# Side-chain requirements of a minibinder against an anti-sigma factor antagonist

The site on this anti-sigma factor antagonist from Fibrobacterota poses a problem of mixed chemistry. Its helices expose aliphatic and aromatic side chains close to lysines, glutamates and polar loops, so a binder has to cover nonpolar surface while leaving the neighboring polar groups with partners or access to water.

Target sequence: MNENPEILTIEQIENYPAARLLRFVGDLDSTNAEATSNRILALLNDNVKTLVADFAKLRYINSTGLGALLFVNKKVKEIGGVFKVANGNENVLEIIEIIGADQLLEIYASLEDALRTLN

Starting minibinder, 83 residues: MTRRERIARALVREAFPDEEYEIDVFATLSPNRLTEEVRKEPPVILIDYDPEDTIVYVVFVALRRPDGSVGFYVLIVPPSRLN

Here is the predicted structure of the unmutated complex.
Amino acid sequence: MNENPEILTIEQIENYPAARLLRFVGDLDSTNAEATSNRILALLNDNVKTLVADFAKLRYINSTGLGALLFVNKKVKEIGGVFKVANGNENVLEIIEIIGADQLLEIYASLEDALRTLN
Amino acid sequence: MTRRERIARALVREAFPDEEYEIDVFATLSPNRLTEEVRKEPPVILIDYDPEDTIVYVVFVALRRPDGSVGFYVLIVPPSRLN
Repeated sequence: MNENPEILTIEQIENYPAARLLRFVGDLDSTNAEATSNRILALLNDNVKTLVADFAKLRYINSTGLGALLFVNKKVKEIGGVFKVANGNENVLEIIEIIGADQLLEIYASLEDALRTLN
Repeated sequence: MTRRERIARALVREAFPDEEYEIDVFATLSPNRLTEEVRKEPPVILIDYDPEDTIVYVVFVALRRPDGSVGFYVLIVPPSRLN
């Protein structure tokens, strides 16, 4: 039984109507990876192609959760968009590095840094 | 389709032979380092894994089933099986 199905909240970003802010909370793993990827991919269209993931409240991610993020990254790139990741804690960033996913993901130390790249 | 993608698809079929699904191999990575934590991370499928090997490929797959559900899986594959 899933304890906390609410892993993700989605916000608009002021002055960037083509972007969405994805706030992660809790753990991203096999119990919620599919549902999370579906919610994120449902945001994409001709007018929304930039996604900024805020990991400030993401405590944990495993390999399957990371797979969901890489899947989203691939799908966003296929439509000419971009997927940015910010605010990862030490544990989350270590899993990303161990798996090698830092080779594929745009990772920023802070949300401010990621938002500064939006035009 | 690349040669590595074809091999990865065959490995997925070997691991899940009795199911109907479509396979999307969406990333193949060589990890910077292999640690015990990687091997403990479920759901990871180990293919001919030798714990003394320091170089493996990490293959990310999505299985799309007829009911529309998508399963995410990670394969850890020695170079000999993927080259």

Every structure and every reported effect comes from computational prediction rather than measurement. The starting design meets the target mainly through three strands, with further contacts from loops and a helix. Each variant is built on and compared with the baseline, meaning the best design up to that point.

## 1. A27I and V77A

Together, A27I and V77A make predicted binding far stronger, and the variant becomes the baseline. In the binder's first strand, Ala27 only grazes target Leu104, and Ile27 has no lasting contact. Position 77, in the fourth strand, has none before or after.

The interface changes nearby: binder Thr28 gains a hydrogen bond to the backbone of target Ile99 and rests against Gly100, while binder Asp24 reaches target Phe71. Binder Phe26 leaves target Gly67, and binder Leu29 leaves target Gly100 and Ala101. This suggests that the first strand settles differently, though neither mutation can be credited alone.

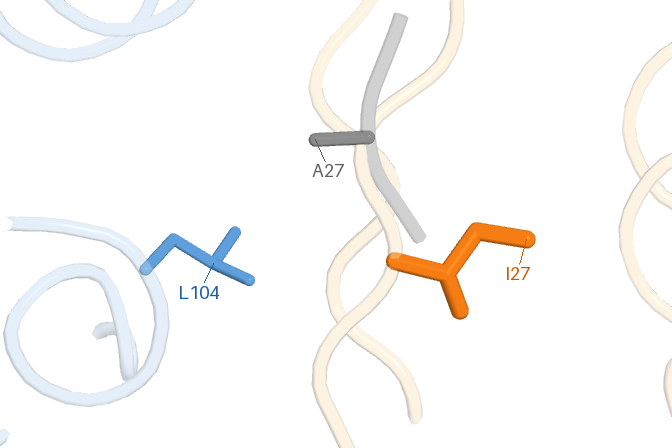
A27I beside target Leu104, with the old side chain in gray, the new one in orange and the target residue in blue. The close-ups each come from a single predicted structure, whose polar contacts are dashed; the discussion ignores those that don't recur across predictions.

## 2. E41Y and V74M

With E41Y and V74M, predicted binding is weaker, so the baseline stands. Glu41, in a binder loop, hydrogen-bonds to target Tyr60 and lies against Asn62, whereas Tyr41 only leans on Tyr60. In the fourth strand, binder Met74 keeps valine's contact with target Ser63 and extends to Ile99. Binder Pro43 also loses target Thr64. The added nonpolar contact may fail to repay the lost polar one.

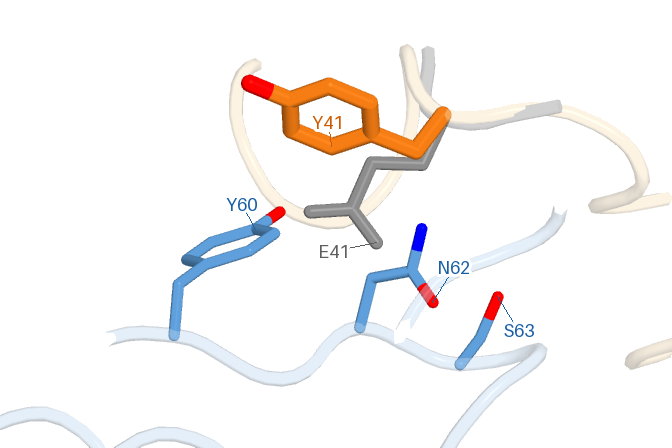
E41Y with target Tyr60, Asn62 and Ser63.

## 3. D24L and F60V

Combining D24L with F60V gives much weaker predicted binding, and neither is kept. Binder Asp24, in the first strand, forms a salt bridge with target Lys74; Leu24 cannot, and lies against target Gly67, Leu70 and Phe71. In the third strand, binder Phe60 covers target Gly67, Leu70, Ile99 and Ala101, a patch that Val60 hardly reaches.

The binder shifts, pairing its Glu22 with target Lys74 and Lys75 but also bringing it near target Glu78, and binder Phe26 loses its packing. Removing both a charge pair and a large ring plausibly undermines the original placement.

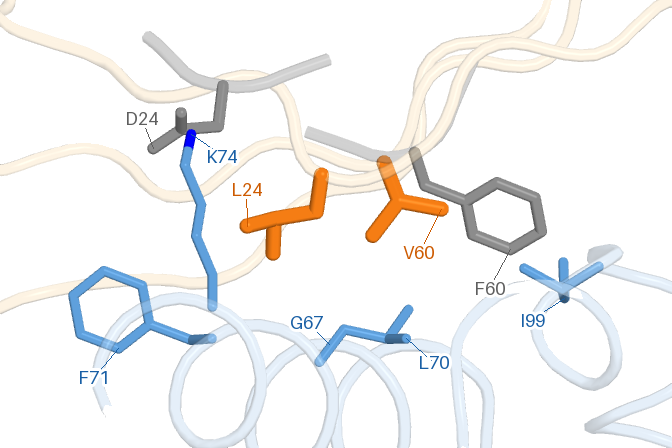
D24L and F60V with target Gly67, Leu70, Phe71, Lys74 and Ile99, the old binder superimposed on the new pose.

## 4. T28S and S30W

Predicted binding is far weaker after T28S and S30W, both in the first strand, and the baseline is retained. Binder Thr28 bonds to the backbone of target Ile99 and fits against Gly100, Gln103 and Leu104, while Ser28 merely brushes Gly100 and Gln103. Binder Trp30 gives up serine's hydrogen bond to target Gln103 for a glancing contact with Ile99. Threonine's methyl group may help seat its hydroxyl, but the bulky tryptophan could equally account for the loss.

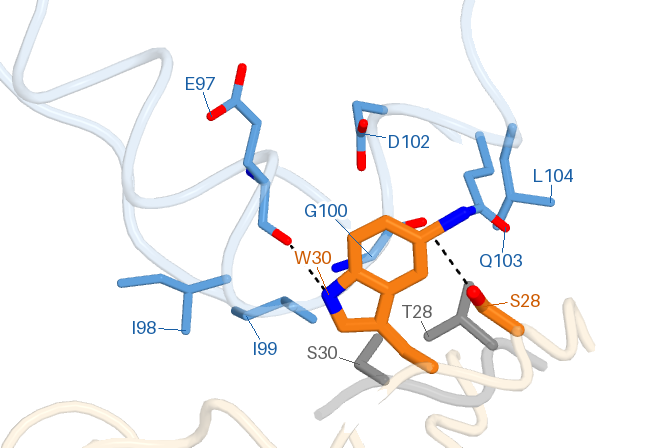
T28S and S30W near target Ile98, Ile99, Gly100, Gln103 and Leu104.

## 5. T28V and P42E

The variant carrying T28V and P42E shows much weaker predicted binding and is set aside. Valine has threonine's shape without its hydroxyl, and binder Val28 loses both the bond to target Ile99 and the surrounding packing. Binder loop position 42 stays at the fringe of target Ser30 and Thr64, although binder Glu41 loses its bond to target Tyr60. The missing hydroxyl is a likely cause, and removing proline may also loosen the loop.

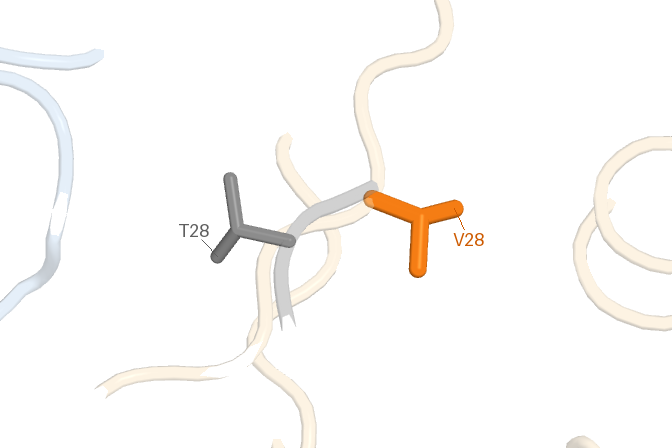
T28V, with the old binder superimposed on the new pose and no target residue near enough to draw.

## 6. D24R and T28L

D24R with T28L also leaves predicted binding far weaker, and the baseline is unchanged. The variant cannot be placed reliably on the target, so its contacts are unknown. Judging from the baseline, binder Arg24 would put a positive charge beside target Lys74, and the side chain of binder Leu28 could not hydrogen-bond to target Ile99. Either could be damaging.

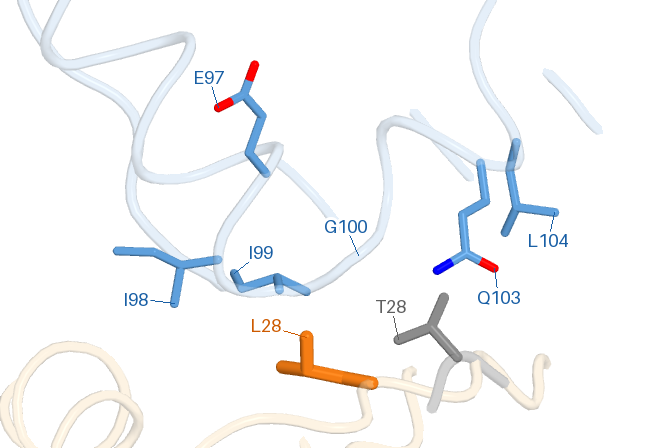
T28L near target Ile99, Gly100, Gln103 and Leu104.

## 7. F26K

On its own, F26K makes predicted binding weaker and is not carried forward. Binder Phe26, in the first strand, lies across target Leu70, Phe71 and Lys74. Lys26 retains only Lys74, a residue of like charge. Binder Phe60 and Val74 gain some packing, but binder Thr28 and Glu41 lose their hydrogen bonds to target Ile99 and Tyr60, respectively. A flat nonpolar ring appears to suit this helix face better than a flexible, charged chain.

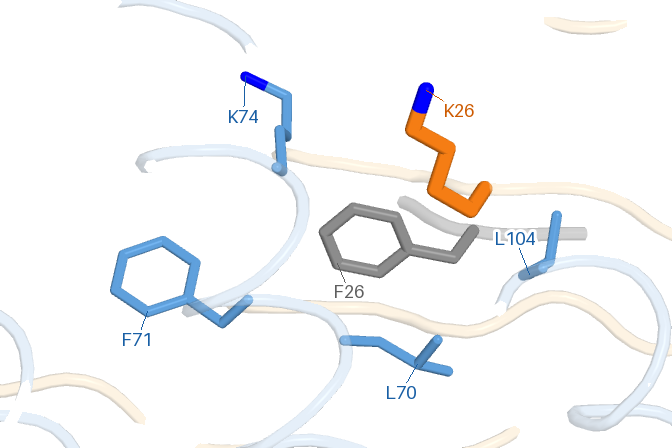
F26K with target Leu70, Phe71, Lys74 and Leu104.

## 8. E41L and F72T

Far weaker predicted binding follows E41L and F72T, and both are dropped. No dependable bound arrangement emerges. In the baseline, Phe72 of the binder's fourth strand spans two target helices, touching Ala33, Glu34 and Ser37 on one and Thr64, Gly67, Ala68 and Phe71 on the other. Threonine is probably too small to fill that space. Binder Leu41 also cannot make glutamate's hydrogen bond to target Tyr60, so the effects cannot be separated.

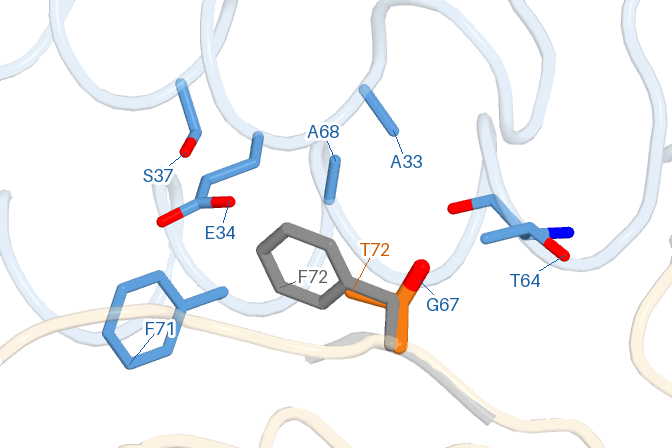
F72T among target Ala33, Glu34, Ser37, Thr64, Gly67, Ala68 and Phe71, the variant superimposed on the earlier design's pose.

## 9. T28N and F60R

When T28N accompanies F60R, predicted binding is much weaker, and the baseline holds. The binder's position is again too uncertain to assign contacts. Binder Arg60 would bring a charge onto the nonpolar patch around target Leu70 and Ile99, where shedding water is costly. Binder Asn28 can form hydrogen bonds, but may not match threonine's geometry at the target backbone.

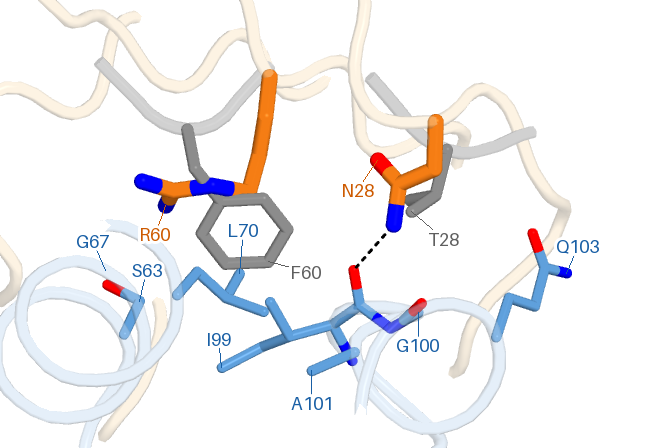
F60R and T28N near target Gly67, Leu70, Ile99, Gly100 and Gln103.

## 10. S30V and T35P

S30V and T35P yield far stronger predicted binding, and both enter the baseline. Binder Val30 trades serine's hydrogen bond to target Gln103 for packing against Ile99. In the following loop, binder Thr35 has no persistent contact, whereas Pro35 rests on target Ile98. Binder Leu34 also reaches target Ile99, and binder Glu41 gains a hydrogen bond to target Asn62.

Better burial of the two target isoleucines is a reasonable explanation, perhaps helped by proline stiffening the loop. The share due to each mutation is unresolved.

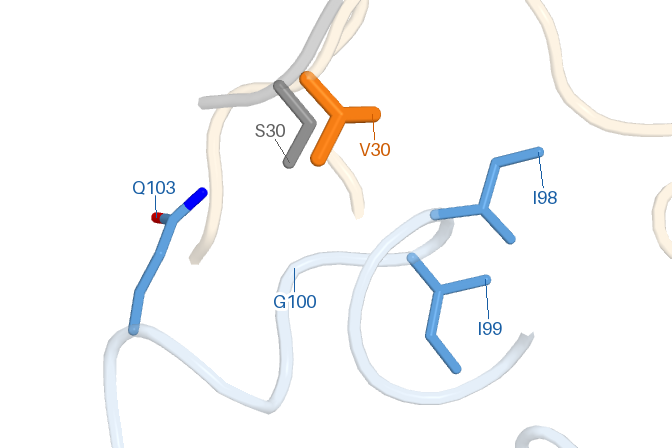
S30V with target Ile98, Ile99, Gly100 and Gln103.

## 11. P43G

Predicted binding becomes stronger with P43G, which is carried forward. Pro43, in a binder loop, sits against target Thr64, and Gly43 largely gives up that contact. In exchange, binder Glu41 moves its hydrogen bonding from target Asn62 to the backbone and side chain of Ser63, and binder Val74 meets target Thr64. Glycine's conformational freedom may let the loop present the carboxylate more favorably.

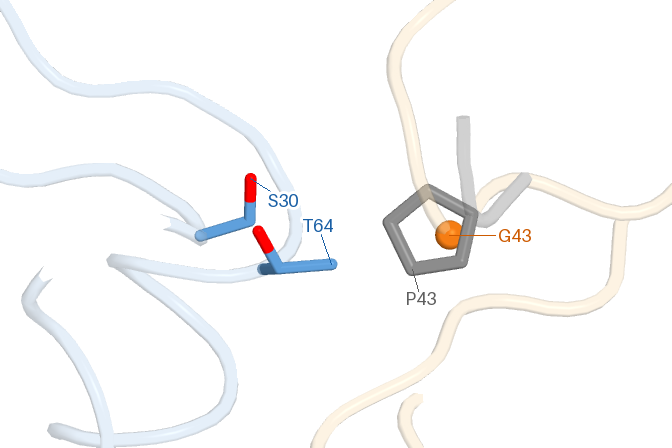
P43G with target Ser30 and Thr64.

## 12. R64A

R64A leaves predicted binding about the same, so the baseline keeps arginine. Binder Arg64, in the third strand, lies against target Phe71 but is also near the positive charge of target Lys75. Ala64 has neither interaction, and contacts from binder Asp24 to target Phe71 and from binder Val74 to target Thr64 lapse. Relief of repulsion may roughly offset the lost packing.

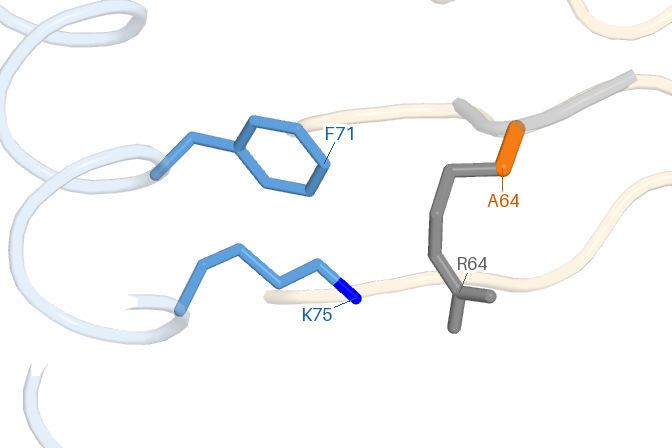
R64A with target Phe71 and Lys75.

## 13. V38F

The helix mutation V38F results in weaker predicted binding and is discarded. Binder Val38 contacts target Ile95, while Phe38 reaches Ser63 and Ile99 instead. Binder Leu34, Pro35 and Val74 lose their contacts with target Ile99, Ile98 and Thr64, respectively. The rigid ring probably crowds the neighboring loop away from the target isoleucines.

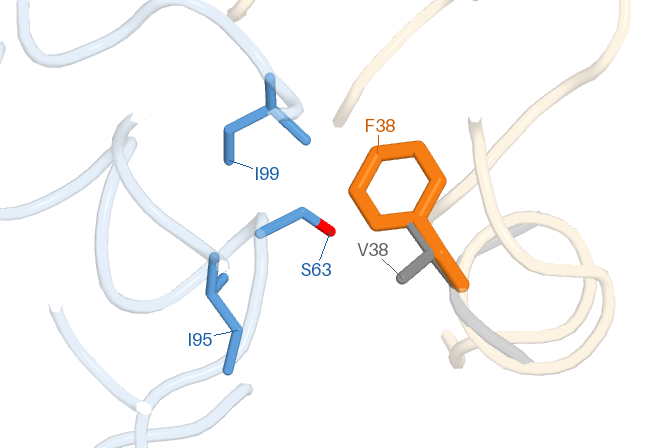
V38F with target Ser63, Ile95 and Ile99.

## 14. V38L

With V38L, predicted binding is essentially unchanged, and valine stays. Binder Leu38 also moves from target Ile95 to Ile99 at the expense of binder Leu34, but binder Pro35 remains on target Ile98. Losing the Leu34 contact is therefore unlikely to explain the phenylalanine result alone. The position seems to accept a modestly larger aliphatic group without benefiting from it.

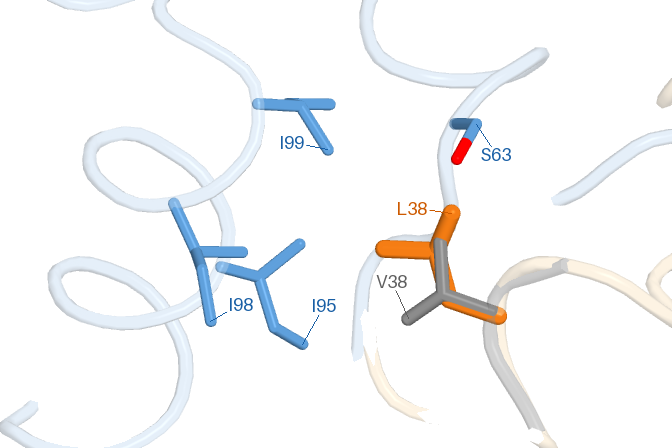
V38L with target Ser63, Ile95, Ile98 and Ile99.

## 15. T28I and S69E

Pairing T28I with S69E makes predicted binding much weaker, and neither is adopted. Binder Ile28 lacks threonine's bond to target Ile99 and holds no stable contact. In the fourth strand, binder Ser69 only skims target Glu34, whereas Glu69 presses a like charge against it. Binder Ile27 and Leu29 gain nonpolar contacts, but binder Asp24 loses target Phe71 and its salt bridge to Lys74. Both a displaced first strand and charge repulsion may contribute.

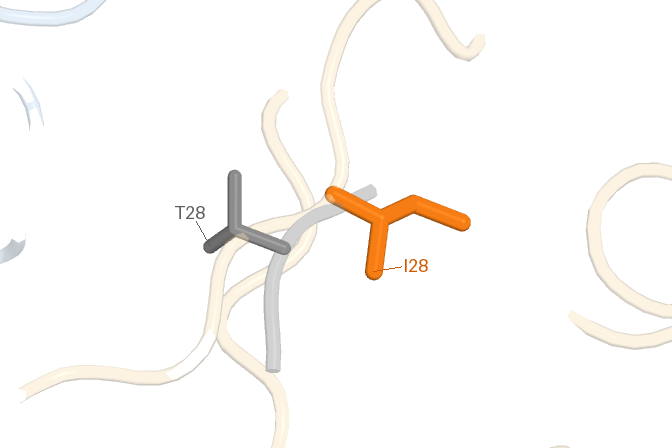
T28I, with the old binder overlaid on the new pose and no target residue close enough to show.

## 16. S69T

S69T produces no appreciable change in predicted binding and is not kept. Like serine, binder Thr69 makes only marginal contact with target Glu34, consistent with a peripheral position where an extra methyl group matters little.

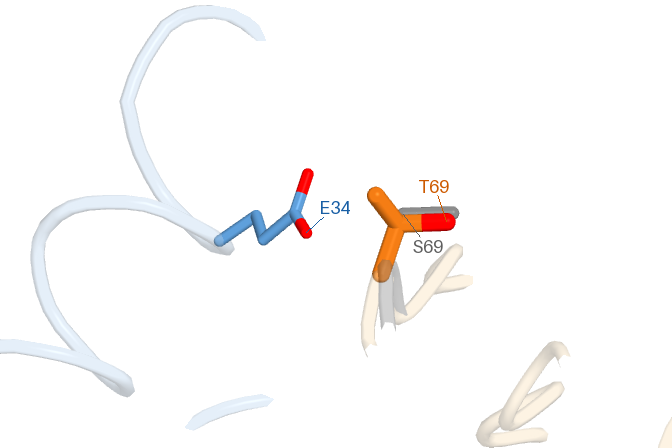
S69T beside target Glu34.

## The resulting design

The best design overall is variant 11, which carries A27I, S30V, T35P, P43G and V77A. Its predicted binding is far stronger than that of the starting design, and its interface is modelled with confidence.

Final sequence: MTRRERIARALVREAFPDEEYEIDVFITLVPNRLPEEVRKEPGVILIDYDPEDTIVYVVFVALRRPDGSVGFYVLIAPPSRLN

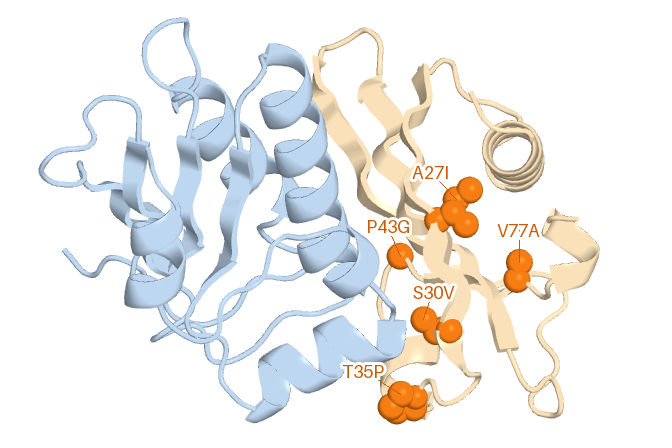
The whole final complex, with the target in pale blue, the binder in pale orange and side chains that differ from the start as orange spheres.

## What this target wants from a binder

The predictions favor an aromatic center, with binder Phe26, Phe60 and Phe72 covering the target helix around Gly67, Leu70 and Phe71. Only Phe26 is tested alone, so the case for the others rests on contacts and paired mutations. Beside this center, they favor nonpolar residues over target Ile95, Ile98 and Ile99: binder Val30, Leu34 and Pro35, with valine or leucine at position 38.

The favored polar contacts join binder Asp24 to target Lys74, binder Thr28 to the backbone of target Ile99, and binder Glu41 to target Ser63, the last accompanying glycine at binder position 43. Every variant replacing Thr28 has far weaker predicted binding. That pattern suggests a need for both its hydroxyl and its methyl group, although each of those variants carries a second mutation.

The binder tolerates alanine at position 64 and threonine at 69. The predictions disfavor lysine at 26 and phenylalanine at 38. With the caution due to paired mutations, they also argue against removing the acids at 24 and 41, shrinking the rings at 60 and 72, and placing tryptophan at 30, arginine at 60 or glutamate at 69.